Reading the interface of a minibinder against a CS1 fimbrial subunit

The target is the CS1 type fimbrial major subunit from Enterobacterales, a building block of hair-like bacterial surface fibres.

Target sequence: MKKILSCSLLSAAMLTFASAHAVTKNITVTASIDPTVDITLADGTVLPDTIAMQYVVGSGLGTVSKDVKLWSNSTTADLNVALASSPELSASTTTTTIPLTVTLNGTALSTTKSTLSYATYFPNGITNGSITIPLAISQTTKGVVSTAGEYSGTVSLILSQATSS

The starting design is a 73-residue minibinder: MKIVERKIFDPETGRLYREFEFYDSSGRRLIARFPIRASVSEERAKRKLKEFIKNLRKFDPDFKNLTILFIKI

The two are predicted to dock like this:
Amino acid sequence: MKKILSCSLLSAAMLTFASAHAVTKNITVTASIDPTVDITLADGTVLPDTIAMQYVVGSGLGTVSKDVKLWSNSTTADLNVALASSPELSASTTTTTIPLTVTLNGTALSTTKSTLSYATYFPNGITNGSITIPLAISQTTKGVVSTAGEYSGTVSLILSQATSS
Amino acid sequence: MKIVERKIFDPETGRLYREFEFYDSSGRRLIARFPIRASVSEERAKRKLKEFIKNLRKFDPDFKNLTILFIKI
């Protein structure tokens, strides 16, 4: 039970410095229930928001693949998928980048949308999600990375229902 | 579109990120959270944000009924 306090809604003023070890912690729990489209691991659990790619000396970055399912609330709409940005790894100490390729069910994704046919991906309806398909992340041109450093990047995937035609 | 920046520490990577939260014009519906590692230069971060916004508008100009997933590597 709480408390009082006149802080504007508990945030900044409350960083209160209480000398008696009184600490107000705000834990915000939110859920966004958007019933249109989603992507999960094949078992229905959330995709990891971080994936490490392993470098094999002399060979390059190893491919990472996750089995996923697509989810939709439509029994007729195709899905559109795209990358919001060109995927690459970079390090703060260099201008060199390492391009990545993202494939979904074997199709390379890009900033140009790809349309996934409803009939192909949801042959048994929407209740248990799509067929299981691989989402893979690979080095576009596999090879030795000559510039050392801590490389990182972000894969940004956009999903939507296609509008009816 | 309104963009709000936050700093987020990711314990799995051990790195600090600048997370850009994109909201619709009302400021009430979150469209996306775009993470950029805090060590990325401001110039490179601006370029990635411009590319992201351009492609998002091209994909769905009204920002309706889309889901965006980010995977940090």

The site centres on the target strand running from S152 to Q161, along with neighbouring strands and loops. The binder's fourth strand pairs with it through backbone hydrogen bonds, while the binder's helix lies across target residues N80 to S90.

Nothing is measured in a lab: all structures and outcomes are computed predictions. Each round makes substitutions in the binder and is compared with the baseline, the best design so far.

What happens with N55R in the helix and I73Y at the end of the fourth strand? Result: the variant underperforms in silico. In the baseline, N55 hydrogen-bonds to the backbone of target A84, and I73 nestles against target M53, L89 and I137. Both replacements are larger and may crowd these spots, but no reliable complex emerges to show it.

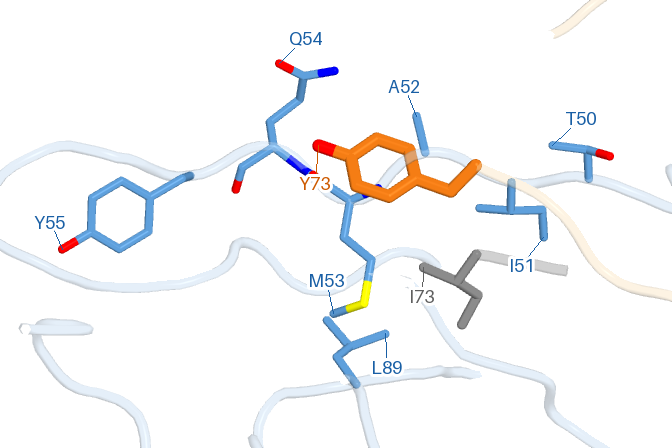
I73Y overlaid on the earlier design's pose near target I51, M53 and L89, with the old side chain gray, the new one orange and target residues blue. Dashes in these pictures mark polar contacts in a single prediction; some don't hold up in repeat predictions, and the text doesn't count them.

How do two smaller helix residues, N55S and F59A, fare? Result: they underperform in silico. The baseline's F59 ring touches target N80, V81, A82, K113, I158 and S160, a surface alanine could hardly cover, and serine may fall short of N55's hydrogen bond. The variant's placement is uncertain, so both explanations are inferences.

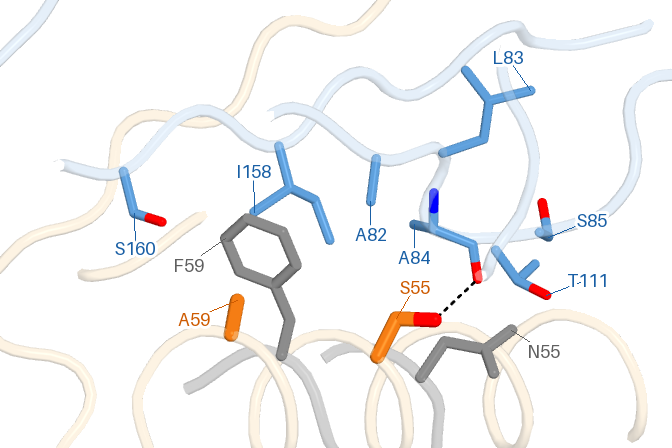
F59A and N55S beside target A82, A84, T111, I158 and S160.

What about L69I and F70M, neighbours in the fourth strand? Result: the pair outperforms in silico and becomes the baseline. Residue 69 keeps its packing and backbone pairing with target L157 but trades target L47 for I39. Methionine covers target T154 and S156 as phenylalanine did. Isoleucine's branched side chain suits strands, which may help, though neither substitution is tested alone.

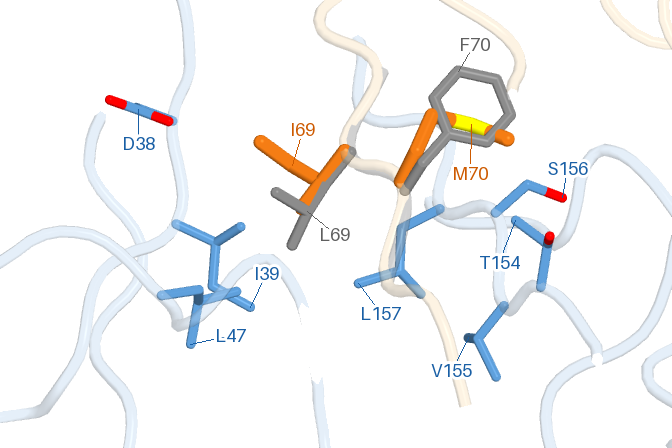
L69I and F70M with target I39, L47, T154, S156 and L157.

Next, what follows from F34Q in the third strand and T67I in the fourth? Result: this combination underperforms in silico. Beforehand, F34 rests on target T154, and T67 packs on target V37 and hydrogen-bonds to its backbone. The substitutions remove an aromatic ring and a hydroxyl, and without a dependable model of the complex, either loss could be responsible.

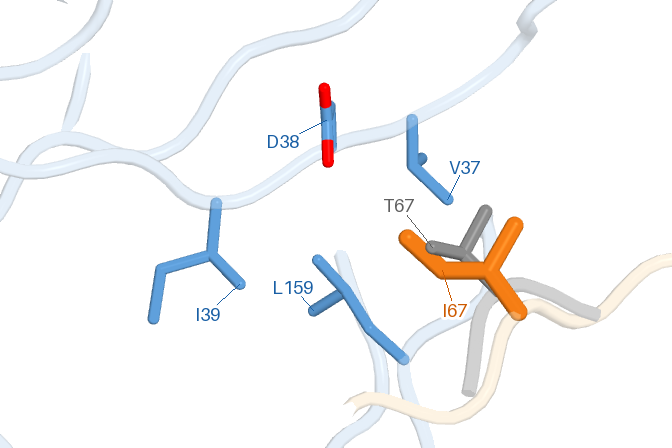
T67I near target V37, D38, I39 and L159.

How does the helix respond to E51D and F52N? Result: the design underperforms in silico by a wide margin. E51 normally lies on target S85 and hydrogen-bonds to the backbone of S86, while F52 covers target A84. Aspartate has less reach, and asparagine is a polar partner for a methyl group, but the new contacts cannot be modelled with confidence.

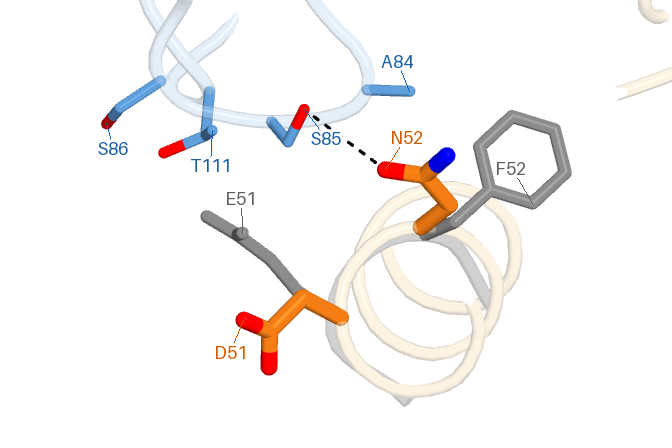
E51D and F52N next to target A84, S85 and S86.

What do D10N in the first strand and I71R in the fourth bring? Result: the variant heavily underperforms in silico. D10 only grazes target T50, whereas I71 packs on target I51 and pairs with the backbone of V155. No convincing arrangement is found. A charge among nonpolar side chains is the likelier problem, although it is not isolated.

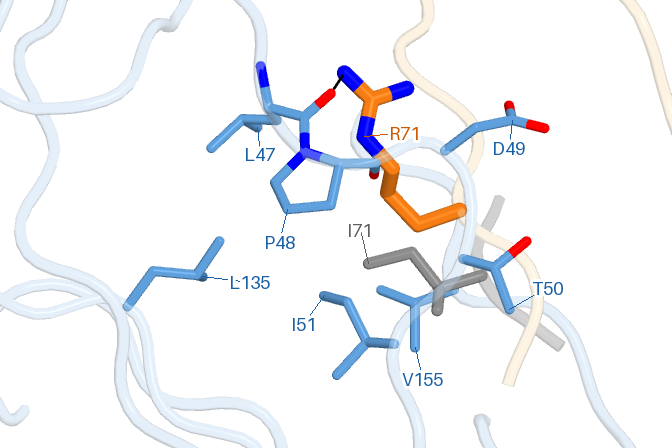
I71R among target L47, I51, L135 and V155.

Where do F52I in the helix and I73N at the strand's tip lead? Result: together they underperform in silico. Isoleucine at 52 still touches target A84. N73 keeps its backbone pairing with target G153 but gives up packing on target M53, L89, G153 and V155, suggesting that a polar amide suits this greasy pocket poorly.

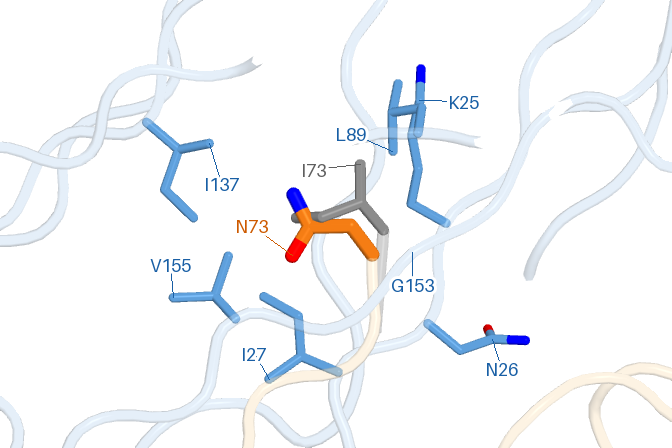
I73N with target L89, I137, G153 and V155.

What comes of E51Q in the helix and L66I in the loop before the fourth strand? Result: the pair underperforms sharply in silico. Glutamine removes the charge of a residue that hydrogen-bonds to the target's S86 backbone, and isoleucine reshapes one that only brushes target I158, L159 and S160. The variant has no trustworthy placement, and the old contacts do not explain so large a drop.

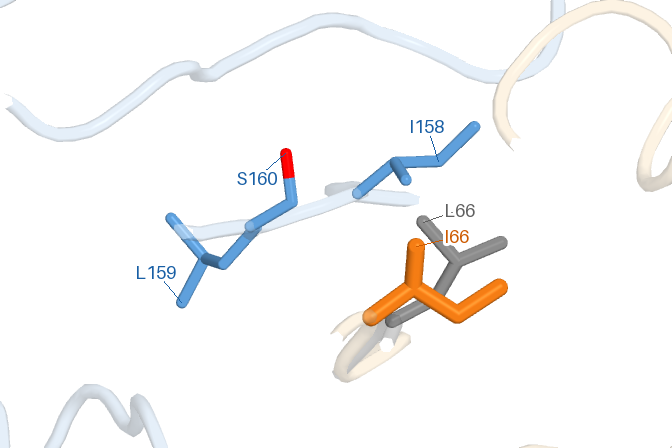
L66I alongside target I158, L159 and S160.

And if E51D in the helix comes with F34Y in the third strand? Result: the variant is about level with the baseline in silico, and the baseline stays. Tyrosine sits on target T154 as phenylalanine did. D51 loses the contacts with target S85 and S86 and merely skims A84. Those contacts therefore look dispensable, pointing to F52N as the likelier trouble in the earlier pairing.

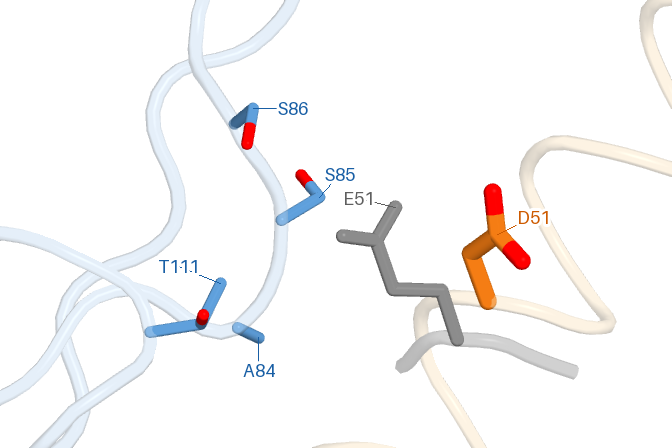
E51D near target A84, S85, S86 and T111.

What is the effect of K48Q in the helix and M70N in the fourth strand? Result: the design outperforms in silico by a large margin, and both substitutions carry forward. K48 had only a marginal contact with target E88, and glutamine makes no lasting one. N70 still packs on target T154 and adds a hydrogen bond to S156. An amide plausibly suits these hydroxyl-bearing residues, though K48Q may also contribute.

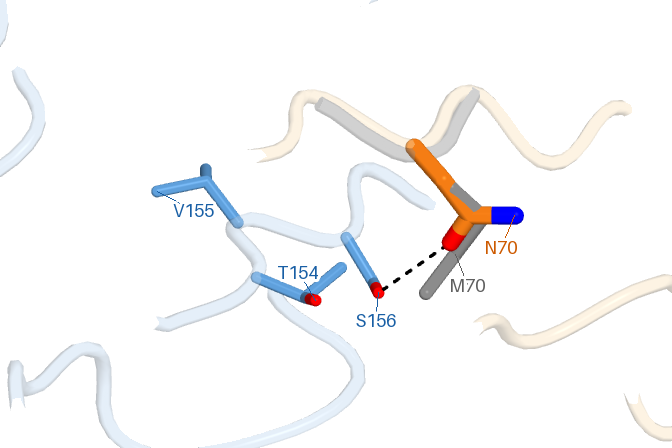
M70N facing target T154, V155 and S156.

How do L56F in the helix and K72R in the fourth strand compare? Result: they strongly underperform in silico. Leucine packed on target I158, which phenylalanine hardly reaches. R72 retains the backbone bonds to target D49 and I51 and adds a hydrogen bond to T50. However, binder F59 loses target L159 and binder I69 loses target L157, so the bulkier ring may be unsettling the fit.

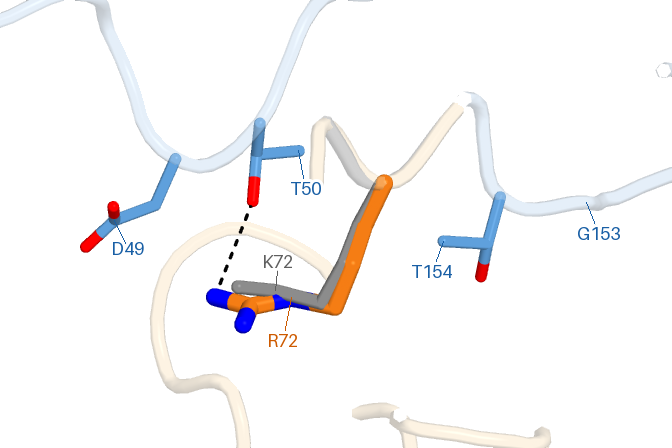
K72R with target D49, T50, G153 and T154.

What happens when the fourth strand takes I71W and I73Y? Result: the variant underperforms badly in silico. W71 extends beyond target I51 to L47, K66, L135 and I137. Y73 keeps target L89 but exchanges M53 and I137 for I51, Y151 and S152. Backbone pairing at both positions survives, yet binder I69 stops packing on target L157. More contacts need not mean a better fit, and these rings may be too large.

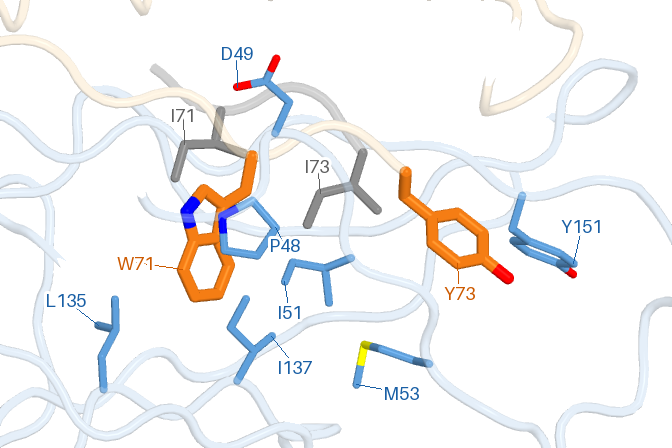
I71W and I73Y among target I51, M53, L135, I137 and Y151.

What about F34L in the third strand with F52S in the helix? Result: this pair greatly underperforms in silico. F34 lay on target T154, and F52 on target A84 and S156. Leucine now just brushes target S156, and serine makes only glancing contact with target A84 and S85. Smaller side chains probably leave this surface poorly covered.

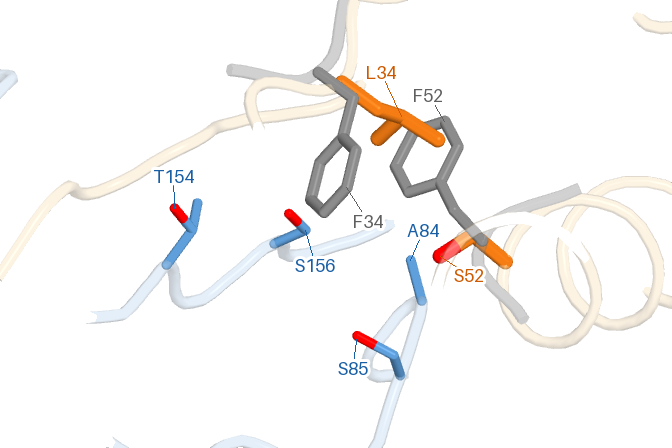
F34L and F52S near target A84, S85, T154 and S156.

How do R15P in the second strand and R44H in the helix turn out? Result: in silico, they underperform by a long way. H44 keeps target S90, adds T95 and hydrogen-bonds to the backbone of T94. Proline loses R15's faint contacts with target E150 to S152, and binder R37 loses its salt bridge to target E150. Lacking a backbone NH, proline may distort the binder's sheet, though its effect is not separated from histidine's.

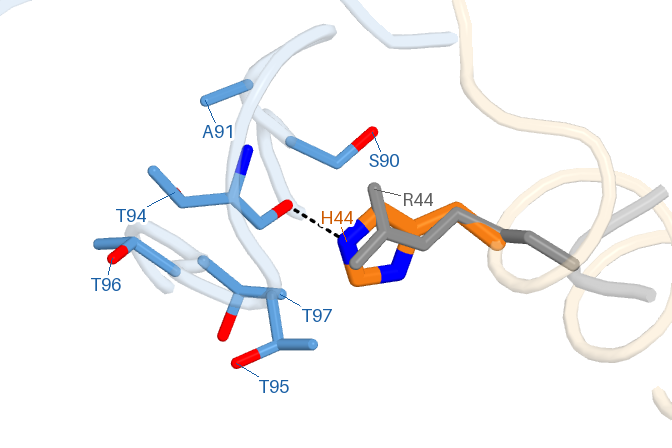
R44H beside target S90, T94 and T95.

What does T67I do alongside I68V in the fourth strand? Result: the variant outperforms in silico and takes over as baseline. I67 gives up threonine's hydrogen bond to target V37 but packs on both V37 and L159, keeping its backbone pairing. The smaller V68 eases off target I158, which binder L66 now packs against. A nonpolar residue seems to suit position 67, hinting that F34Q was the earlier liability, although the baselines differ.

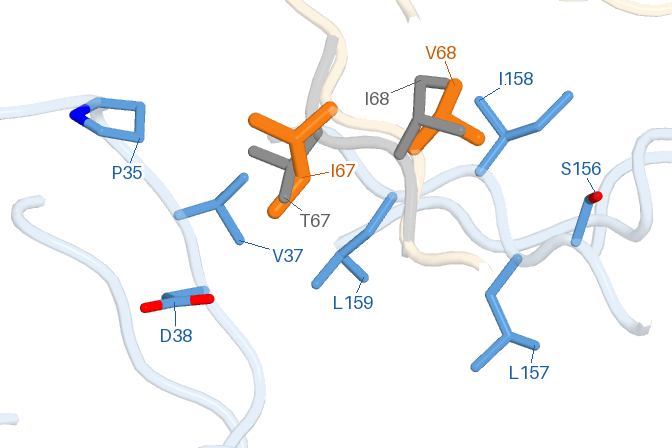
T67I and I68V with target V37, S156, I158 and L159.

What follows from E12M in a loop and N70K in the fourth strand? Result: the design underperforms steeply in silico. M12 packs on target T50, which glutamate scarcely touched. K70 forms a salt bridge with target D49 but abandons the packing on T154 and the hydrogen bond to S156. An exposed salt bridge may be poor compensation, though E12M could share the blame.

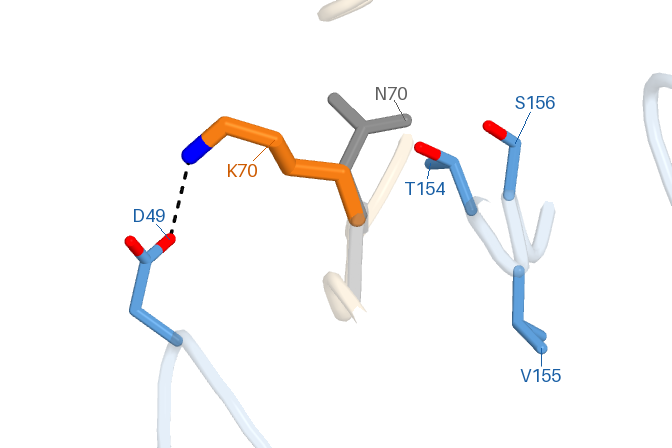
N70K with target D49, T154 and S156.

The best design overall carries K48Q, T67I, I68V, L69I and F70N. It far outperforms the start in silico, and its interface is predicted with confidence.

Final sequence: MKIVERKIFDPETGRLYREFEFYDSSGRRLIARFPIRASVSEERAKRQLKEFIKNLRKFDPDFKNLIVINIKI

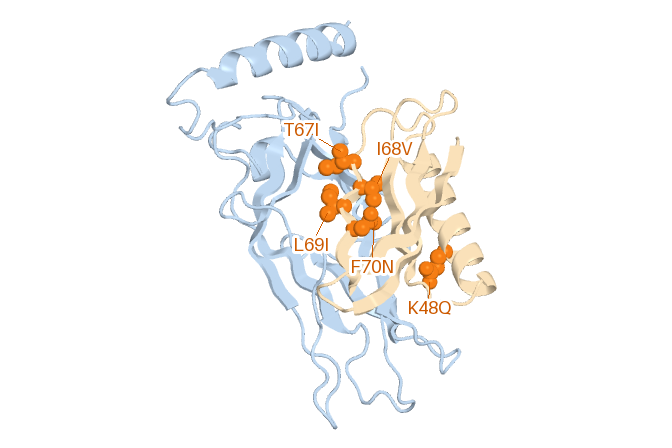
The whole final complex, with the target pale blue, the binder pale orange and side chains that differ from the start as orange spheres.

So what does this target want? The predictions favor a binder strand that pairs with the target backbone from G153 to L159 and presents medium-sized nonpolar side chains. Isoleucines at binder positions 67, 69, 71 and 73 meet target V37 and L159, I39, I51, and the M53, L89 and I137 pocket, respectively. On the strand's other face, they favor asparagine at 70, hydrogen-bonding to target S156.

Around that strand, the favored designs keep an aromatic ring at binder position 34 over target T154, phenylalanine at 52 over target A84, asparagine at 55 by the same residue's backbone, leucine at 56 against target I158, and phenylalanine at 59 across its broad patch. Because substitutions come in pairs, these preferences are inferences. The predictions argue against large rings or polar groups at 71 and 73, small or polar residues at 34 and 52, lysine at 70, and proline in the second strand.